The target is the alpha-L-rhamnosidase C-terminal domain-containing protein from Roseburia, possibly just one domain of it, and the binder is a 125-residue nanobody. All structures and binding effects described here are computed, not measured.

Target sequence: MDCAAGILVNDGKIVIAPQPDQRLGYLHTSYDSPYGKITSGWKYEKNRIVYTFEIPANMTATVRLEGCGPETLKSGSYERVVSL

Starting nanobody: QVQLVESGGGVVQPGRSLRLSCAASGSLYNIIMEGWYRQAPGKQRELVASIDHRNGYINYADSVKGRFTISRDNSKNTMYLQMNSLKPEDTAVYYCYAVQLKIDSSYEIYHKVYWGQGTQVTVSS

Predicted starting complex, target first:
Amino acid sequence: MDCAAGILVNDGKIVIAPQPDQRLGYLHTSYDSPYGKITSGWKYEKNRIVYTFEIPANMTATVRLEGCGPETLKSGSYERVVSL
Amino acid sequence: QVQLVESGGGVVQPGRSLRLSCAASGSLYNIIMEGWYRQAPGKQRELVASIDHRNGYINYADSVKGRFTISRDNSKNTMYLQMNSLKPEDTAVYYCYAVQLKIDSSYEIYHKVYWGQGTQVTVSS
């Protein structure tokens, strides 16, 4: 399956479970879907990790951040900060 | 699961060239990015060069532009870093890395980062 060509989603629903890597330091990715472009990113800062998400219209995403319960997000742009 | 093995490091005089290799094996589907970082003694690991396979974009650190060239041989699953006009400041352990997009049957997506063990490059007179 070619991730650059787009991602099949289950009736407008997706689960995003980032796995940050401190040695890499940051990652920003995007995915094409039938509903539009989904973005997901993380960046290590001194005492925290900053996560970002963009969820297209008519989609919902469940985000699983380490140490947090799952959170369901409707379409929009989001930022979440997790202390280290 | 992906394994990365660097090779080609060594000791060379300033102005000379080296070519590093990063051989990949294992489950190589959906590798979306790969590249090279380096770490000199007492310094933080820094990006040297990367390839984004989704759009073909290649990025180089300013300090190596025009001297280093990243490339890939898909038939051998091997990435290369051609390092020309080496300077003492290029002395470091060089690490290759790869980013794999994981999508499981429950439509969960995430990225897993893999690192090689490193290969030493020393540039000294």
């Amino acid at each position: 399956m070619d991730c650059a060509a787009g991602i099949l989603v289950n009736d407008g629903k997706i689960v995003i479970a980032p796995q940050p890597d401190q040695r890499l330091g940051y990652l920003h990715t995007s995915y094409d879907s039938p509903y539009g472009k989904i973005t997901s990113g993380w960046k290590y800062e001194k005492n925290r990790i900053v996560y970002t998400f963009e969820i297209p219209a008519n989609m919902t995403a469940t985000v699983r951040l380490e140490g947090c319960g799952p959170e369901t997000l409707k379409s929009g742009s989001y930022e979440r900060v997790v202390s280290l | 699961q992906v394994q990365l093995v660097e090779s080609g490091g060594g000791v060379v005089q300033p102005g000379r060239s080296l070519r590093l290799s990063c051989a990949a094996s294992g489950s190589l589907y959906n590798i979306i990015m790969e590249g090279w970082y380096r770490q000199a003694p007492g310094k933080q690991r820094e990006l040297v060069a990367s390839i984004d396979h989704r759009n073909g974009y290649i990025n180089y650190a300013d300090s190596v532009k025009g001297r280093f060239t990243i490339s890939r041989d898909n038939s051998k699953n091997t990435m290369y870093l051609q390092m020309n006009s080496l300077k003492p400041e290029d002395t470091a352990v060089y690490y290759c890395y790869a980013v794999q997009l994981k999508i499981d049957s429950s439509y969960e997506i995430y990225h897993k980062v893999y690192w090689g063990q490193g290969t030493q490059v020393t540039v000294s007179s």

Numbering runs sequentially along each chain, without an antibody numbering scheme. The starting design binds mainly through CDR3 in the model, where Y107 and I109 form backbone hydrogen bonds with target V15 and, for I109, target A17. Binder L101 and H111 lie against target Y31, while framework residues Y37 and W115 join CDR3 residues Y97 and V113 around target L24. Each trial mutates the nanobody and is compared with the baseline, the best design so far.

Problem 1. What follows from combining Y107→D, E108→K, Y110→A and V113→S in CDR3?

Solution. Predicted affinity is lower, and no reliable pose emerges. Three side chains that rested on target L8, N10, Q19, D21 and L24 shrink, and lysine replaces the salt-bridge partner of target R64. Lost packing and charge repulsion are both plausible causes.

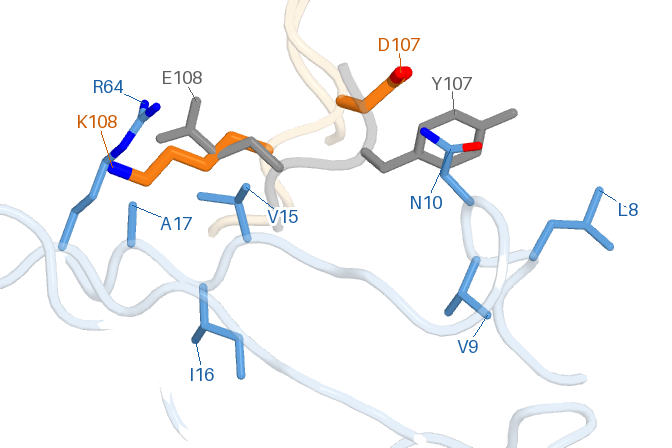
Y107→D and E108→K overlaid on the baseline pose near target N10, V15 and R64, with old side chains gray, new ones orange and target residues blue. These views use one predicted model apiece and draw its polar contacts as dashes; the text goes by what most predictions agree on, which may be fewer bonds.

Problem 2. How does I32→T in CDR1 fare together with L101→F, Y107→N and E108→R?

Solution. This variant has lower predicted affinity and an uncertain placement. I32 only grazed target T29, whereas L101 lay against target Y31. Another positive charge near target R64 may be unfavorable, but no single mutation can be blamed.

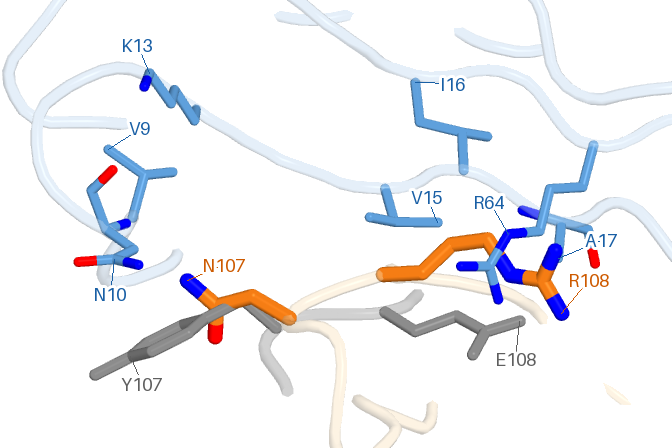
E108→R and Y107→N overlaid on the baseline pose near target N10, V15 and R64.

Problem 3. What does I109→A do alone?

Solution. It lowers predicted affinity. Isoleucine nestled against target I7, I14 and Y31, and alanine probably leaves that hydrophobic patch underfilled in this version of the loop, though its pose is unresolved.

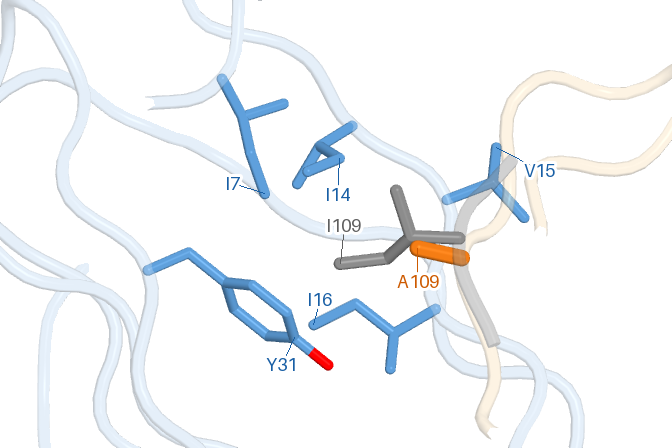
I109→A overlaid on the baseline pose near target I7, I14 and Y31.

Problem 4. What is the effect of E108→D?

Solution. Predicted affinity drops, with no dependable pose. Glutamate touched target V15 and A17 and formed a salt bridge with target R64. Aspartate keeps the charge but holds it closer to the backbone, which may suit this spot poorly.

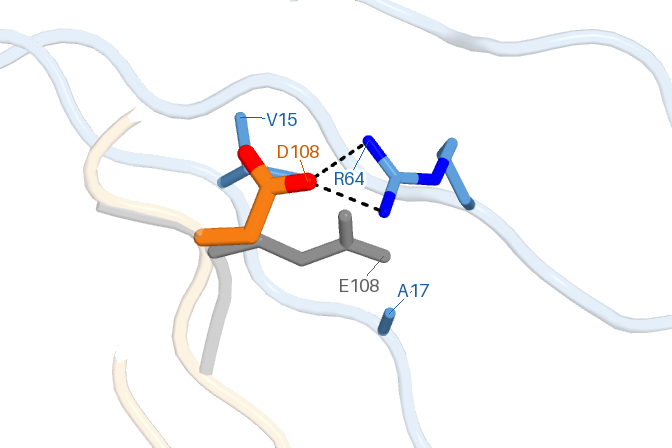
E108→D beside target V15, A17 and R64.

Problem 5. How does I109→L compare?

Solution. Predicted affinity is higher, and the variant becomes the baseline. Leucine keeps both backbone hydrogen bonds and the contacts with target I14 and Y31, but loses target I7. Elsewhere, binder W115 gains packing against target D21. Moving the side-chain branch away from the backbone may ease the fit, although the contacts do not clearly explain the gain.

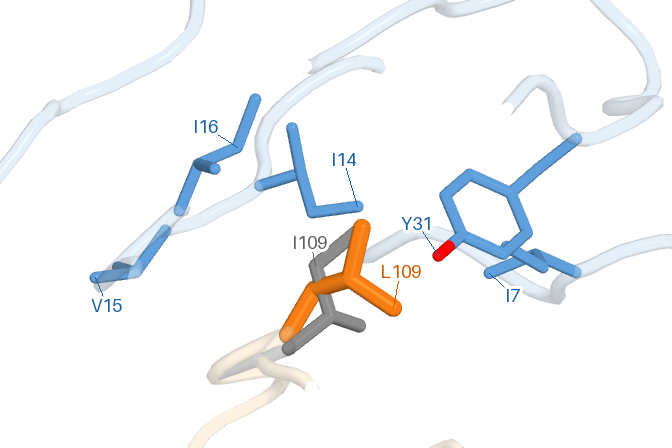
I109→L among target I7, I14 and Y31.

Problem 6. What comes of Y29→F in CDR1 with Y97→D, V99→A and Y107→F?

Solution. Predicted affinity is much lower, and the binder cannot be placed with confidence. Binder Y29 had no lasting contact, and phenylalanine preserves the ring at 107. The likelier costs are at Y97 and V99, whose replacements offer less hydrophobic surface to target L24 and L27.

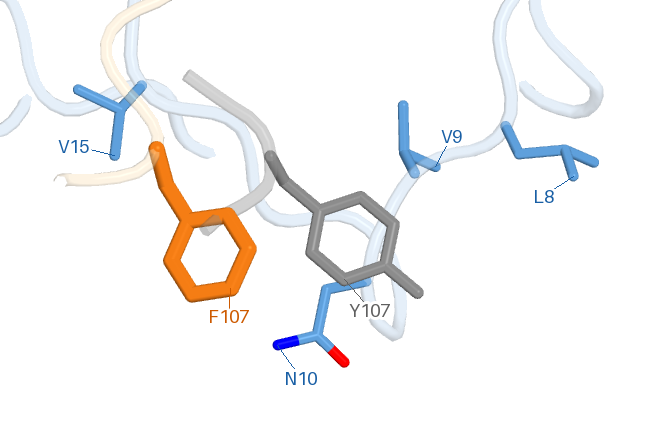
Y107→F overlaid on the baseline pose near target L8, V9, N10 and V15.

Problem 7. What happens with N30→Y in CDR1 plus Y97→Q, L109→M and Y110→M?

Solution. A large fall in predicted affinity follows, and the pose is unclear. Binder N30 made no consistent contact, but the other three lay against target L24, I14, Y31 and Q19. Their more flexible replacements may fit less snugly, though the individual effects are not separated here.

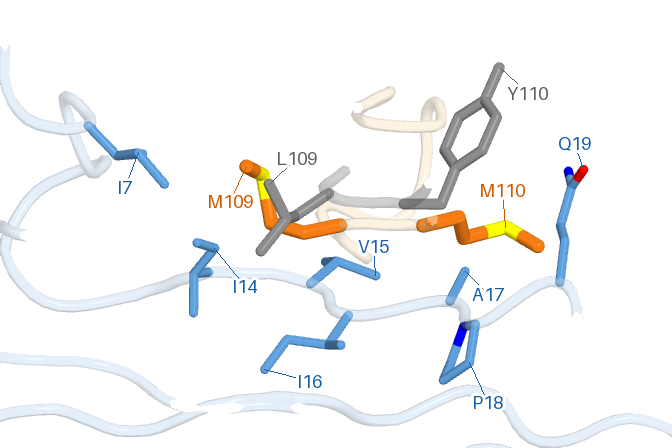
L109→M and Y110→M overlaid on the baseline pose near target I14, A17 and Q19.

Problem 8. How does the design respond to I103→R?

Solution. Its predicted affinity is far lower, with no settled pose. Isoleucine only brushed I7 on a target helix, so lost contact explains little. A long, charged side chain may be hard to accommodate beside this nonpolar surface.

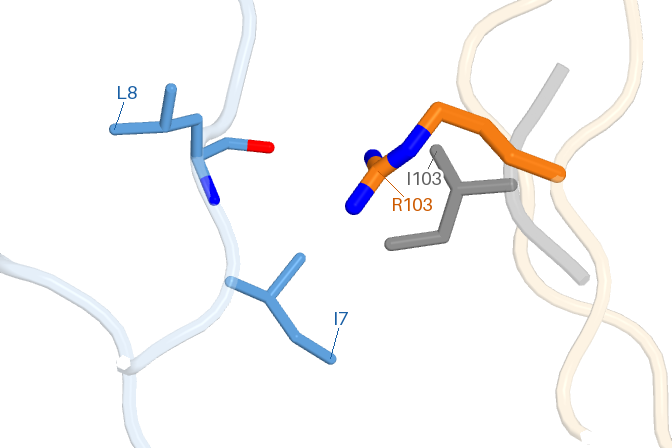
I103→R overlaid on the baseline pose near target I7 and L8.

Problem 9. What does V113→G change?

Solution. Predicted affinity falls steeply, and the placement becomes doubtful. Valine sat against D21 and L24 in a target loop. Glycine has no side chain to do so and may also loosen the end of CDR3.

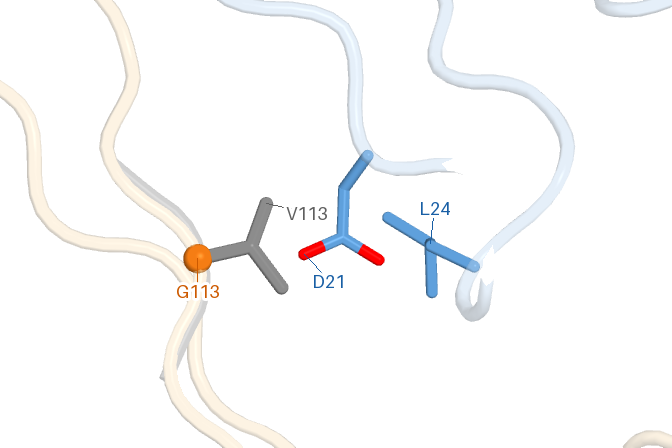
V113→G overlaid on the baseline pose near target D21 and L24.

Problem 10. What is the result of L109→W?

Solution. The predicted affinity is much lower, without a trustworthy pose. Leucine fitted against target I14 and Y31. Tryptophan is probably too bulky to sit there while the backbone stays paired with target V15 and A17.

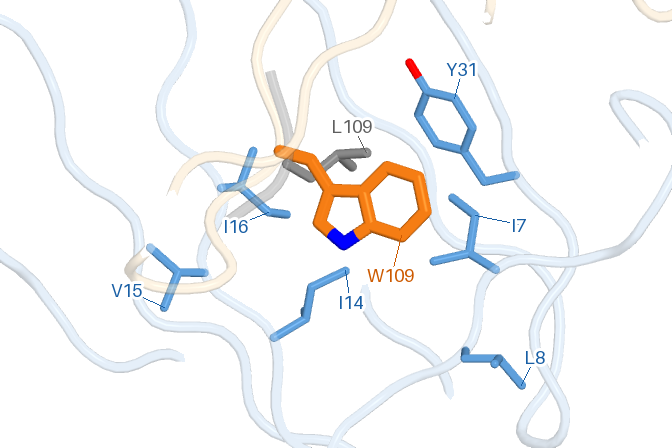
L109→W overlaid on the baseline pose near target I14, V15 and Y31.

Problem 11. How does Y110→M perform by itself?

Solution. It gives lower predicted affinity and an uncertain pose. Tyrosine rested on target Q19, and a flexible methionine may be a poor substitute for its broad, flat ring.

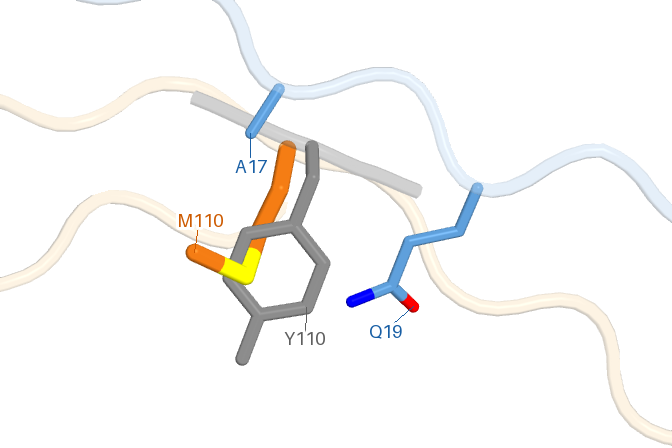
Y110→M beside target A17 and Q19.

Problem 12. What follows from E108→A?

Solution. Predicted affinity is much higher, making this the new baseline. Alanine still touches target V15 but gives up target A17 and the salt bridge to target R64, which now pairs with binder D104. Binder L101 loses its packing on target Y31, and Y107 its packing on target L8 and N10. Given the result with aspartate, a small neutral residue may let the loop settle better than either acid does. A modelled salt bridge need not be the best use of a position.

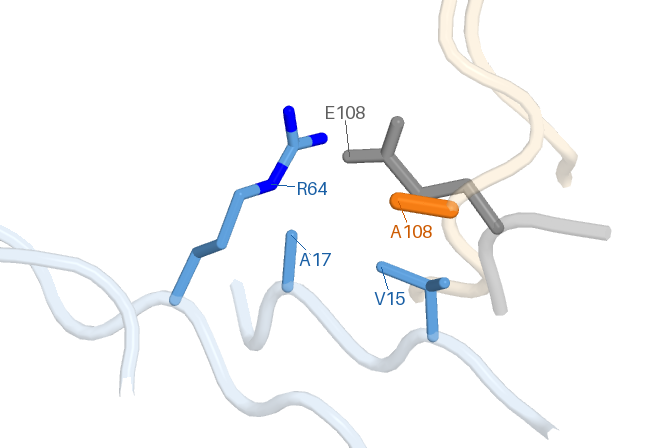
E108→A beside target V15, A17 and R64.

Problem 13. How does H111→R fare?

Solution. Predicted affinity is far lower, and no clear pose is found. Histidine lay on the target strand carrying L27 and T29, where a compact ring probably fits better than a long, charged chain.

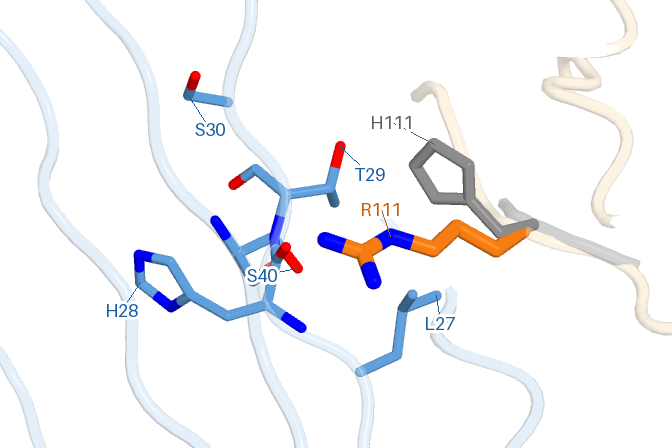
H111→R overlaid on the baseline pose near target L27, T29 and S30.

Problem 14. What is the effect of D104→P?

Solution. It sharply lowers predicted affinity and leaves the pose in doubt. Proline cannot keep the salt bridge to target R64, and it also restricts the CDR3 backbone. Either could account for the loss.

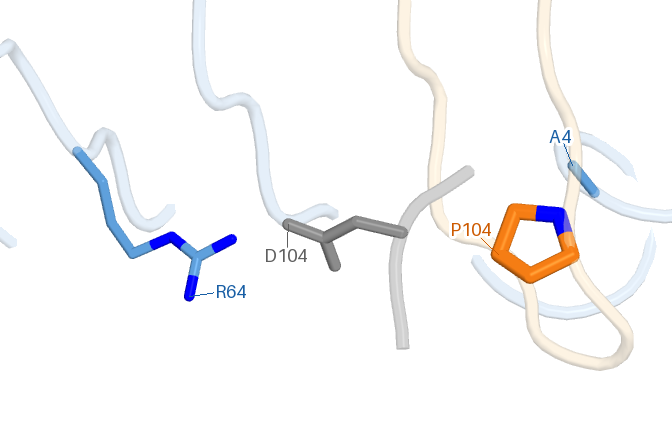
D104→P overlaid on the baseline pose near target A4 and R64.

Problem 15. What happens when M33→E in CDR1 accompanies K102→H, A108→I and L109→I?

Solution. Much lower predicted affinity results, with no reliable placement. M33 skimmed target L27, and K102 had no regular partner. A108 touched target V15, while L109 in this baseline reached target A4, L8 and I14. Two adjacent isoleucines might crowd the backbone pairing, but the cause is not isolated.

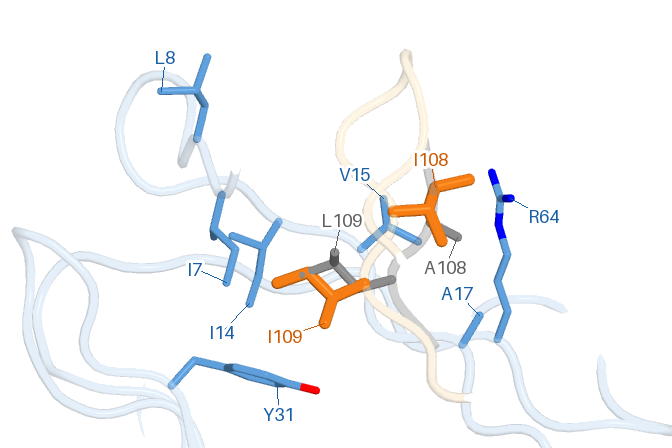
L109→I and A108→I near target L8, I14, V15 and R64.

Problem 16. What does L109→A do to the current baseline?

Solution. Predicted affinity is far lower, and the pose is unresolved. Alanine likely forfeits leucine's hydrophobic contacts with target A4, L8 and I14, echoing trial 3.

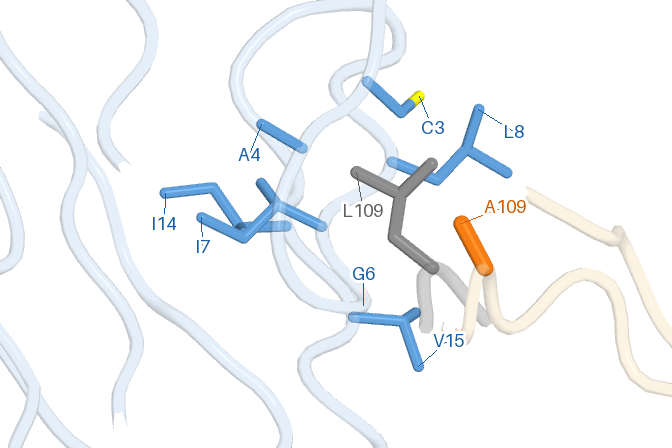
L109→A near target A4, I7, L8 and I14.

Problem 17. What comes of M33→L in CDR1 and H53→M in CDR2, together with Y107→G and L109→A?

Solution. Predicted affinity is higher, and all four mutations enter the baseline. Position 33 still only grazes target L27, position 53 still lacks a stable contact, and G107 brushes target V15 but no longer target L8. A109 keeps both backbone hydrogen bonds and trades target A4, L8 and I14 for target Y31. Binder I32 gains contact with target T29, L101 regains target Y31, and framework R45 hydrogen-bonds to the backbone of target R23.

Since L109→A alone was unfavorable, its effect depends on the accompanying mutations. Glycine may let the loop reseat around a smaller side chain, but no variant tests this separately.

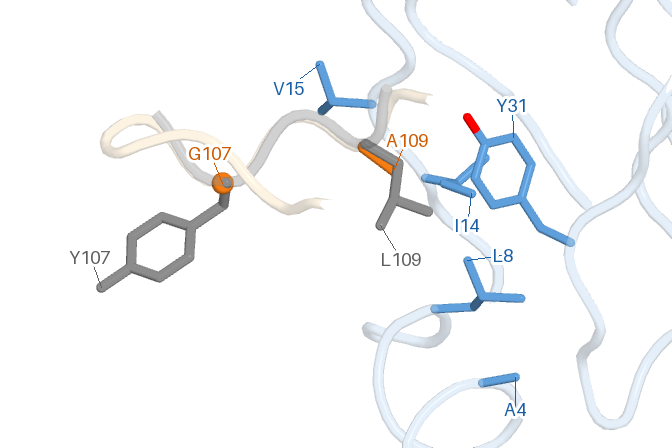
L109→A and Y107→G near target L8, I14, V15 and Y31.

Problem 18. How does Y110→H compare?

Solution. Predicted affinity is much lower, with no convincing pose. Tyrosine lay on target Q19 while its backbone hydrogen-bonded to target Y31. As methionine also lost ground here, the larger ring may help hold this segment in place.

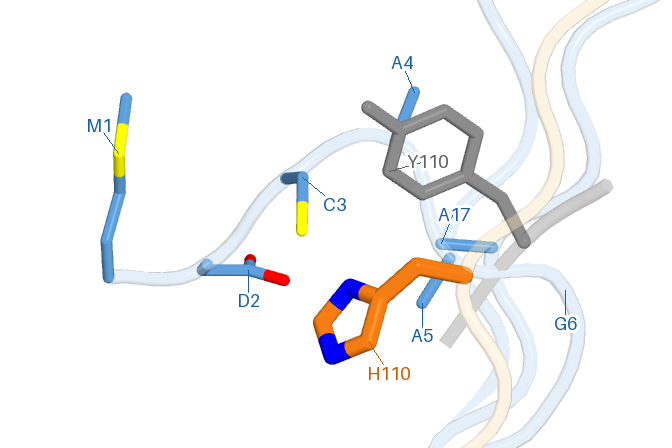
Y110→H near target C3, A4 and A17.

The best design comes from trial 17 and differs from the start by M33→L, H53→M, Y107→G, E108→A and I109→A. Its predicted affinity is far higher than the starting design's, and its interface is modelled with confidence.

Final nanobody: QVQLVESGGGVVQPGRSLRLSCAASGSLYNIILEGWYRQAPGKQRELVASIDMRNGYINYADSVKGRFTISRDNSKNTMYLQMNSLKPEDTAVYYCYAVQLKIDSSGAAYHKVYWGQGTQVTVSS

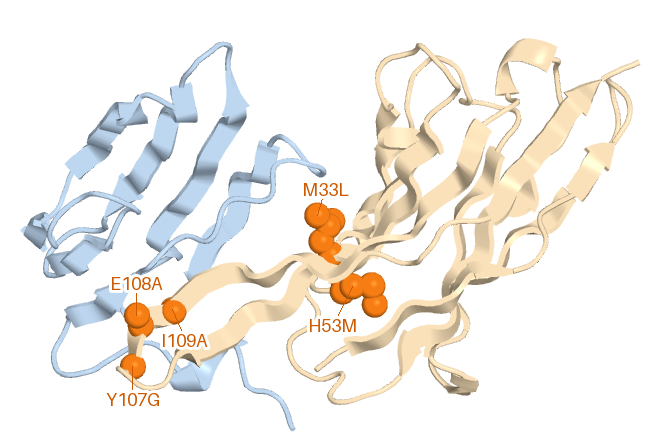
The final complex, with the target pale blue, the binder pale orange and side chains that differ from the start as orange spheres.

For this target, the predictions favor a CDR3 whose backbone at 109 pairs with target V15 and A17, next to a small neutral residue at 108. Position 109 prefers leucine among the single changes, with alanine favored only alongside the other mutations of trial 17. They also favor tyrosine at 110 against target Q19, histidine at 111 along target L27, T29 and Y31, and isoleucine at 103 by target I7. Binder Y37, Y97, V113 and W115 enclose target L24, while V99 and L101 supply hydrophobic cover for target L27 and Y31.

The predictions disfavor arginine at 103 or 111, proline at 104, acids at 108, tryptophan at 109, methionine or histidine at 110, and glycine at 113. Positive charge at 108 and polar residues at 97 also look unpromising, though they were tried only in combination.